Engineer: The target is a DUF4154 domain-containing protein from Oceanicoccus: MHKPSPLISRYLCLLVLMTAPALANEDIVSREYKIKAAYLYNLIKFVNWPESEALSQSTTNICVFGDNPFDGHLNKLSSRKAKGRDIQITYLQPQQDNAACHILFIPRSASAEIAKHDKTKPQLLTVGEDKQFLEEGGLISLVVANNNVQLQINLTKAKELGFEISGNLLEIAKVVK

The starting design is a 76-residue minibinder: QEIDFFDFIALLDQANSSNARRLYRRFARYLLSLANNGDAAAAADGDGDGDDNGGEEIIRLAKQLRFIFDFFYDDD

A model of the two together, with the target as the first chain:
Amino acid sequence: MHKPSPLISRYLCLLVLMTAPALANEDIVSREYKIKAAYLYNLIKFVNWPESEALSQSTTNICVFGDNPFDGHLNKLSSRKAKGRDIQITYLQPQQDNAACHILFIPRSASAEIAKHDKTKPQLLTVGEDKQFLEEGGLISLVVANNNVQLQINLTKAKELGFEISGNLLEIAKVVK
Amino acid sequence: QEIDFFDFIALLDQANSSNARRLYRRFARYLLSLANNGDAAAAADGDGDGDDNGGEEIIRLAKQLRFIFDFFYDDD
């Protein structure tokens, strides 16, 4: 049996690459944020927050800082419960207070403004989208790598702030520190 | 050879719930077979096969897939 020549295989690969890159990009971005929305739901399930008077005990508040990259995927969470609590999604403008938020999601587009915020608040689980977010004091980052979304966590800092992280979450996470 | 998670999610997005469940089960079995192509007893022992990270990565991927599927594709 004869293998196809490398030139023929090379031309087939080039053909595939030229036919649909733009449409695939739109679908990939939508799937990226579908996966990220599922991660935010799992954070609610598998993270225990330290006690705080600012946090509701009946509703878990997920806040998105600035632009909303999730489209409709995140809103699906508001029809669900986690640990017996309702879930509320709040889209914050930069000047709005985040003291009632359990999770603050900071999209890539808001990175420059995040330097103005204290990421060390003890009750606030901060979630970014790149590795630099963790280096700057963030707790969790949802990083696109190898055609997937990898959950990275600064576990040492999360524990210092009083968060308890379930083993179920740690099984799929990459612990940075 | 590389597992493309975004491509698999695309297949799930285009399937109805019955087909999505079927695709998930086939892919999960495929992932399990990849994880078991080495010595499963040594991997289960957690022992000195520390160089064989392929099985652990595949198992982590399967657990991640379970989180995504249960929330978005395993409907009602």
């Amino acid at each position: 049996m004869h293998k196809p020549s490398p030139l023929i295989s090379r031309y087939l690969c080039l053909l595939v690459l030229m036919t649909a890159p733009a449409l695939a990009n739109e679908d990939i971005v939508s799937r990226e944020y579908k996966i990220k929305a599922a991660y935010l739901y799992n954070l609610i399930k598998f993270v225990n927050w330290p006690e705080s008077e600012a946090l509701s005990q009946s509703t878990t508040n997920i806040c998105v800082f600035g632009d909303n990259p999730f489209d409709g995927h995140l809103n699906k969470l508001s029809s669900r419960k986690a640990k017996g609590r309702d879930i509320q999604i709040t889209y914050l403008q930069p000047q709005q207070d985040n003291a009632a938020c359990h999770i603050l999601f900071i999209p890539r587009s808001a990175s420059a403004e995040i330097a103005k915020h204290d990421k060390t608040k003890p009750q606030l689980l901060t979630v970014g989208e790149d590795k630099q977010f963790l280096e700057e004091g963030g707790l969790i980052s949802l990083v696109v790598a190898n055609n997937n979304v990898q959950l990275q966590i600064n576990l040492t800092k999360a524990k210092e702030l009083g968060f308890e992280i379930s083993g179920n979450l740690l099984e799929i996470a990459k612990v940075v520190k | 050879q590389e597992i493309d998670f975004f491509d698999f999610i695309a297949l799930l997005d285009q399937a109805n719930s019955s087909n999505a469940r079927r695709l998930y089960r086939r892919f999960a079995r495929y992932l399990l077979s990849l994880a078991n192509n080495g010595d499963a007893a040594a991997a289960a022992d957690g022992d000195g096969d520390g160089d064989d990270n392929g099985g652990e990565e595949i198992i982590r991927l399967a657990k991640q897939l379970r989180f995504i599927f249960d929330f978005f594709y395993d409907d009602d």

How does it sit?

Analyst: All structures and binding effects here are computed predictions, plausible but unmeasured. On binder helix 1, Phe6 nestles among target Ile28, Ile35 and Val149. On helix 4, Lys63 pairs with target Glu171, while binder Phe67, Ile68, Phe71 and Phe72 cover the target helix spanning Lys34 to Asn42. This design is the first parent, the running best on which changes are made.

Engineer: What happens with binder changes Phe5→Lys, Phe6→Leu and Gln64→Arg?

Analyst: Predicted affinity decreases, and no reliable pose emerges. Removing two rings from target Ile35 and disturbing hydrogen bonds to target Tyr39 and Asn148 could both contribute.

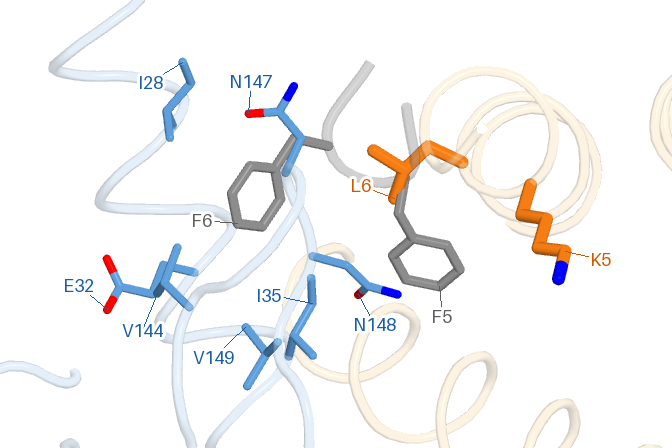
Phe6→Leu and Phe5→Lys overlaid on the parent's pose near target Ile35 and Asn148, with old side chains gray, new ones orange and target residues blue. In every panel, a dashed line is a polar contact in that particular model; a bond that most other predictions lack is treated as absent in the text.

Engineer: And Ile68→Val, Phe71→Met and Phe72→Tyr?

Analyst: Predicted affinity is essentially unchanged, so the parent stays. Valine still meets target Ile35, methionine keeps target Tyr41 and Leu77, and tyrosine hydrogen-bonds to the backbone of target Lys34. Nonpolar coverage seems preserved.

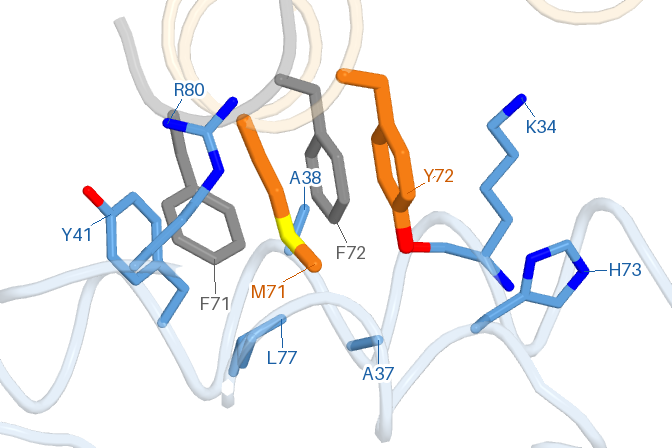
Phe71→Met and Phe72→Tyr beside target Lys34, Tyr41 and Leu77.

Engineer: What about Phe5→Met, Asn37→Asp and Phe67→Met?

Analyst: This step is expected to enhance affinity greatly and becomes the parent. Binder Met67 trades target Phe46 and Ile172 for Ala38 and Tyr39, keeping Asn42; a flexible chain may fit that helix better than a ring. Binder Met5 gains a backbone hydrogen bond with target Asn147, while binder Asp37 makes no lasting contact. No change can be credited alone.

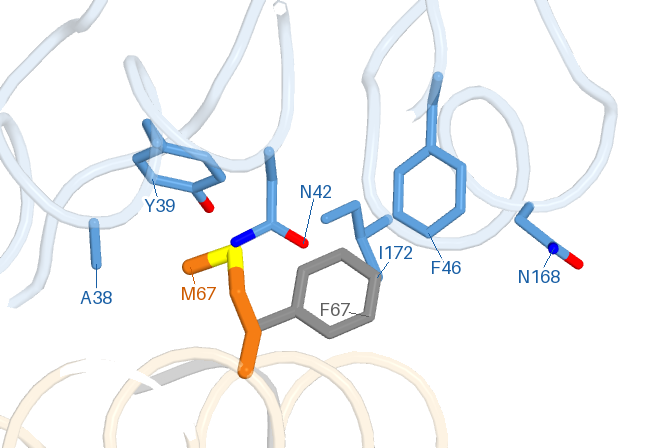
Phe67→Met among target Ala38, Tyr39, Asn42 and Phe46.

Engineer: Then Asp4→Thr with Phe71→Tyr?

Analyst: The pair is computed to be neutral and is not kept. Threonine rests on target Asn147 as aspartate does, and tyrosine retains most of the ring's contacts, suggesting room for a hydroxyl.

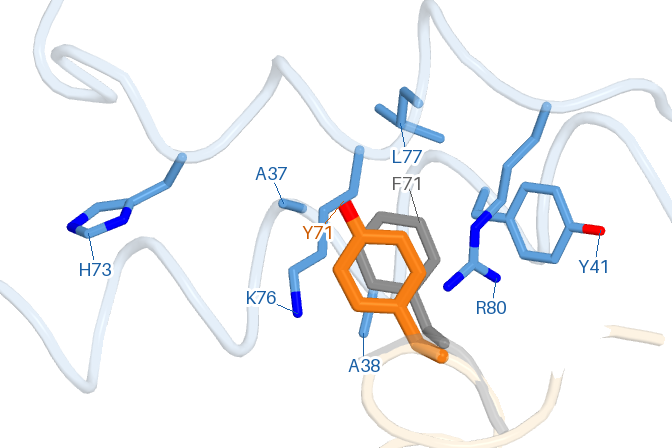
Phe71→Tyr near target Tyr41, Leu77 and Arg80, with the parent overlaid on the new pose.

Engineer: How do Asp4→Gln, Lys63→Phe and Ile68→Val fare?

Analyst: Predicted affinity decreases sharply. Glutamine adds a hydrogen bond to target Asn147, but phenylalanine cannot keep the salt bridge to target Glu171, and the shorter valine loses target Ile35. Since that valine is tolerated in an earlier combination, the lost charge pair is the likelier cause.

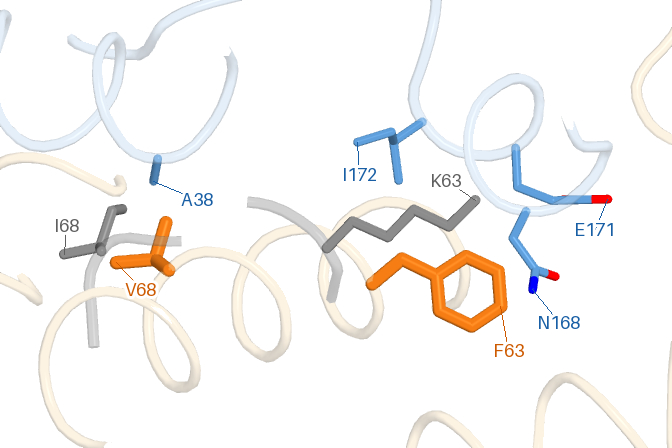
Lys63→Phe and Ile68→Val near target Ala38, Glu171 and Ile172, with the parent overlaid.

Engineer: And Asp4→Thr, Asp7→Thr and Ala10→Gly?

Analyst: These are computed to be favorable, and all carry forward. Binder Thr4 hydrogen-bonds to the backbone of target Asn147, and binder Met5 gains target Ile35 and Val149. Binder Thr7 and Gly10 only graze target Arg31. Asp4→Thr also appears in a neutral step, so it may not suffice alone.

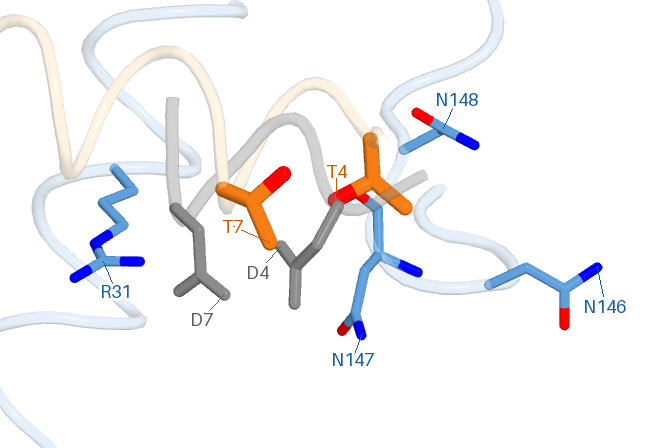
Asp4→Thr and Asp7→Thr beside target Arg31 and Asn147.

Engineer: What of Phe6→Tyr with Lys63→Pro?

Analyst: They are expected to reduce affinity greatly. Tyrosine keeps most of the ring's neighbors, but the salt bridge to target Glu171 disappears and the binder shifts. Proline, lacking a backbone amide hydrogen, may also distort helix 4.

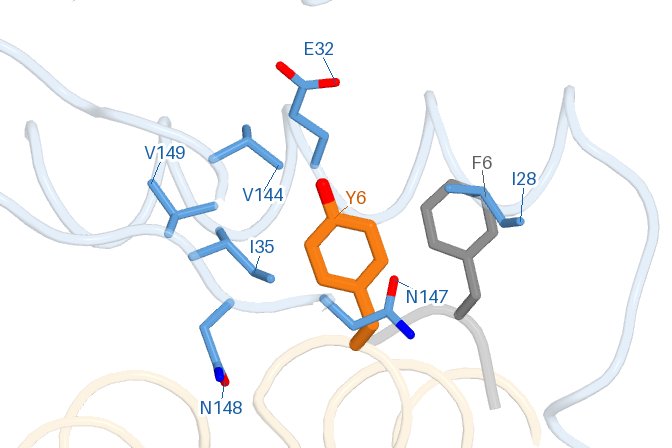
Phe6→Tyr near target Ile28, Glu32 and Ile35, with the parent overlaid.

Engineer: And Thr4→Tyr, Ile9→Tyr and Phe71→Asp?

Analyst: This is computed to be strongly unfavorable, with no dependable placement. Aspartate would put charge where the ring covers target Ala37, Ala38 and Leu77, probably a costly burial, though the bulky tyrosines may contribute.

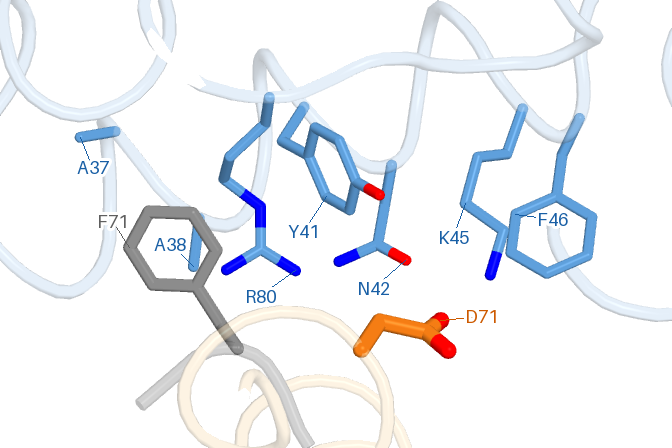
Phe71→Asp near target Ala38, Tyr41 and Arg80.

Engineer: What do Ile9→Thr and Leu61→Tyr do?

Analyst: Predicted affinity decreases. Threonine still meets target Arg31, Lys34 and Ile35, and tyrosine, like leucine, only brushes target Asn148. However, the binder moves, and its Phe6 loses target Asn148 and Val149, which may explain the decline.

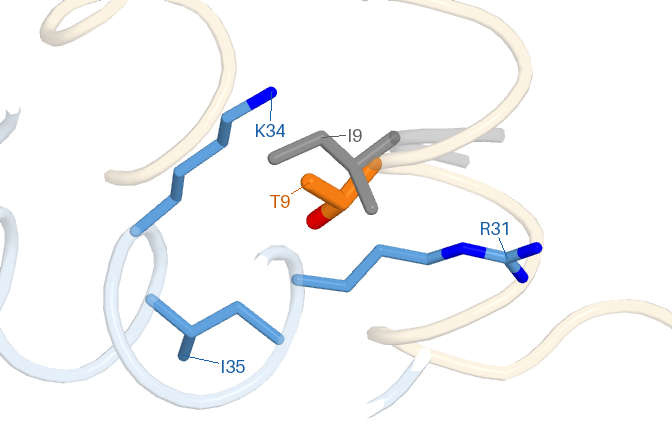
Ile9→Thr beside target Arg31, Lys34 and Ile35, with the parent overlaid.

Engineer: How about Leu11→Ala and Asp13→Thr?

Analyst: Expected affinity holds level, and neither is kept. Binder position 11 has no stable target contact. Threonine gives up a salt bridge to target Lys34 but also removes a negative charge near target Asp27, so the effects may cancel.

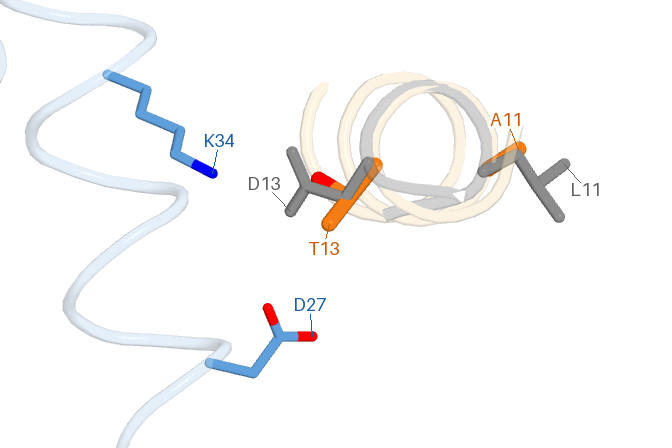
Asp13→Thr and Leu11→Ala, with target Asp27 and Lys34.

Engineer: And Gly10→Ala with Ile68→Gln?

Analyst: Predicted affinity decreases steeply, and the pose becomes uncertain. Earlier parents dock with alanine at position 10, so suspicion falls on glutamine, whose polar amide replaces a hydrophobic contact with target Ile35.

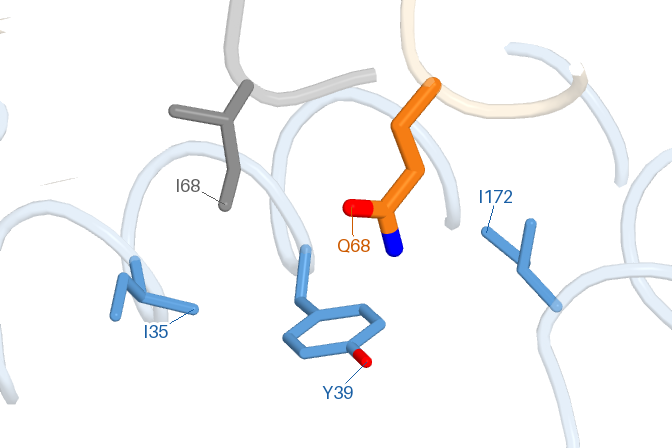
Ile68→Gln overlaid on the parent's pose near target Ile35, Tyr39 and Ile172.

Engineer: What follows from Met5→Gly and Arg60→Phe?

Analyst: They are expected to reduce affinity. Phenylalanine keeps arginine's contact with target Ile172. Glycine, having no side chain, cannot replace methionine's packing against target Ile35, Asn148 and Val149, probably the greater loss.

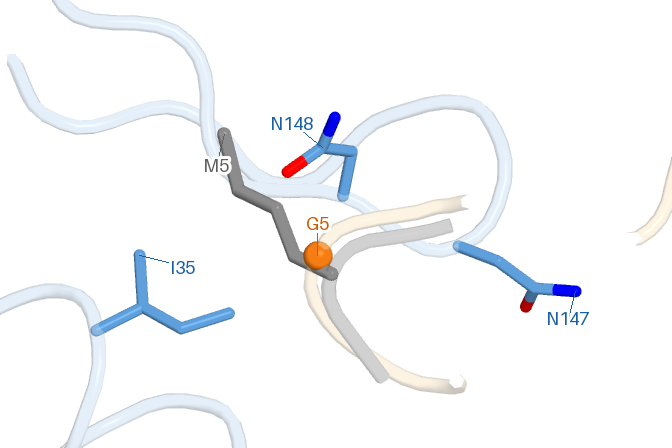
Met5→Gly near target Ile35, Asn147 and Asn148, with the parent overlaid.

Engineer: And Leu61→Val, Asp70→Glu and Phe71→Met?

Analyst: The step is computed to be unfavorable. Binder Glu70 gains a backbone hydrogen bond to target Arg80, but methionine loses target Tyr41 and Lys76, and binder Thr4 and Met5 each lose a hydrogen bond. Valine still skims target Asn148. In the earlier neutral step methionine reaches target Tyr41, so its fit may depend on context.

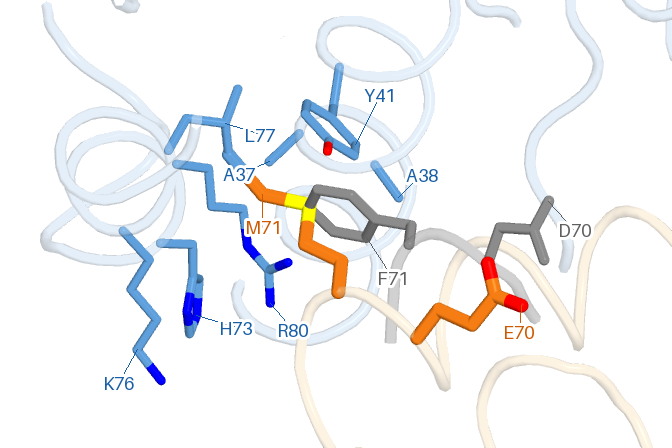
Phe71→Met and Asp70→Glu near target Tyr41, Lys76 and Arg80.

Engineer: What about Arg60→Ile, Lys63→His and Phe72→Asp?

Analyst: These are expected to reduce affinity severely, leaving no trustworthy pose. They remove both the lysine paired with target Glu171 and the ring lying against target Lys34 and Lys76; either loss could matter.

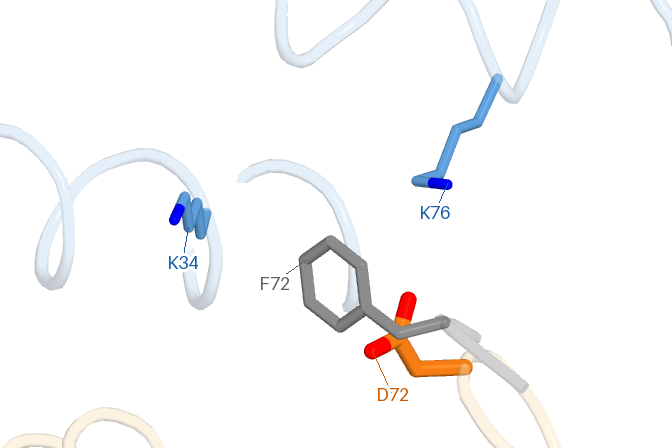
Phe72→Asp overlaid on the parent's pose beside target Lys34 and Lys76.

Engineer: And Leu11→Ala with Phe72→Tyr?

Analyst: Predicted affinity increases, making this the parent. Tyrosine leaves target Lys76 but stays against target Lys34 and hydrogen-bonds to its backbone, while binder Asp76 gains a salt bridge to target Arg80. Alanine has no steady target partner. The new polar contacts plausibly help, though each change also occurs in a neutral combination.

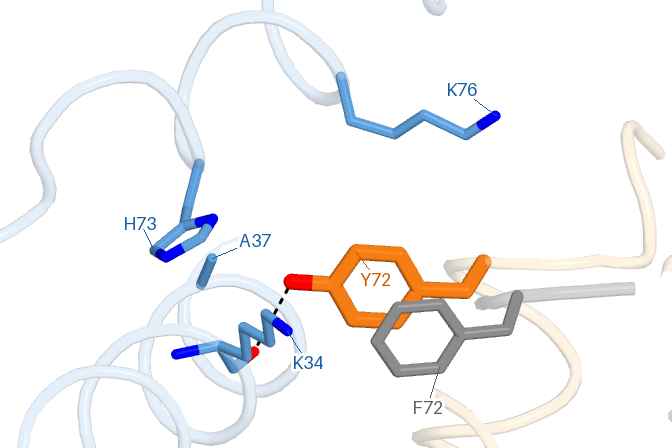
Phe72→Tyr among target Lys34, Ala37, His73 and Lys76.

Engineer: How do Ile9→Val, Ala43→Ile and Asp45→Glu fare?

Analyst: Predicted affinity is about the same, so the parent stays. Valine preserves contact with target Arg31, Lys34 and Ile35, and the other two make no persistent contact. Binder Asp76 loses its salt bridge, suggesting that pairing is dispensable.

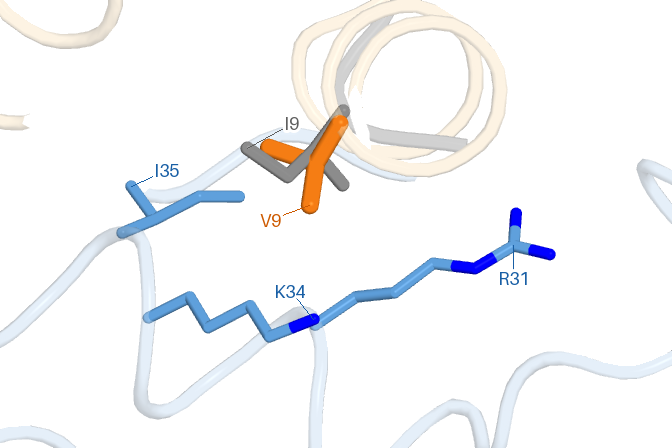
Ile9→Val beside target Arg31, Lys34 and Ile35.

Engineer: Which design is best overall?

Analyst: The one carrying Asp4→Thr, Phe5→Met, Asp7→Thr, Ala10→Gly, Leu11→Ala, Asn37→Asp, Phe67→Met and Phe72→Tyr. Its interface is confidently modelled, and its predicted affinity is far above the start's: QEITMFTFIGALDQANSSNARRLYRRFARYLLSLANDGDAAAAADGDGDGDDNGGEEIIRLAKQLRMIFDFYYDDD

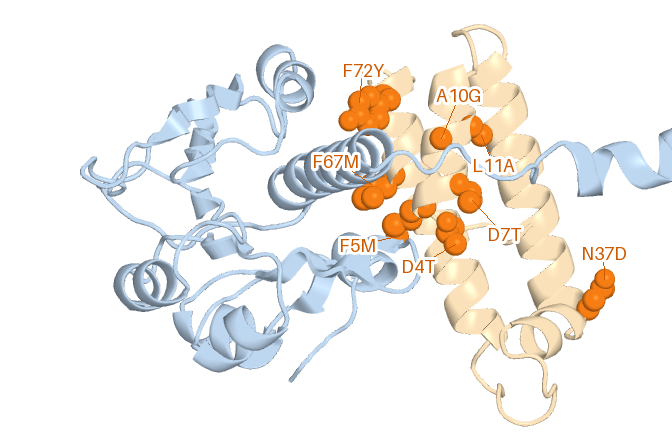
The final complex, with the target pale blue, the binder pale orange and side chains differing from the start as orange spheres.

Engineer: So what does this target want?

Analyst: The predictions favor hydrophobic cover around target Ile35 from binder Met5, Phe6, Ile68 and isoleucine or valine at 9. Along helix 4, they favor flexible Met67, an aromatic ring at 71 and Tyr72. Polar anchors frame that patch: binder Thr4 to target Asn147, binder Gln64 to target Tyr39, and especially binder Lys63 to target Glu171. Because changes come in groups, these preferences are inferences. They argue against losing the binder's positive charge at 63, or placing glycine at 5, threonine or tyrosine at 9, glutamine at 68, or aspartate at 71 or 72.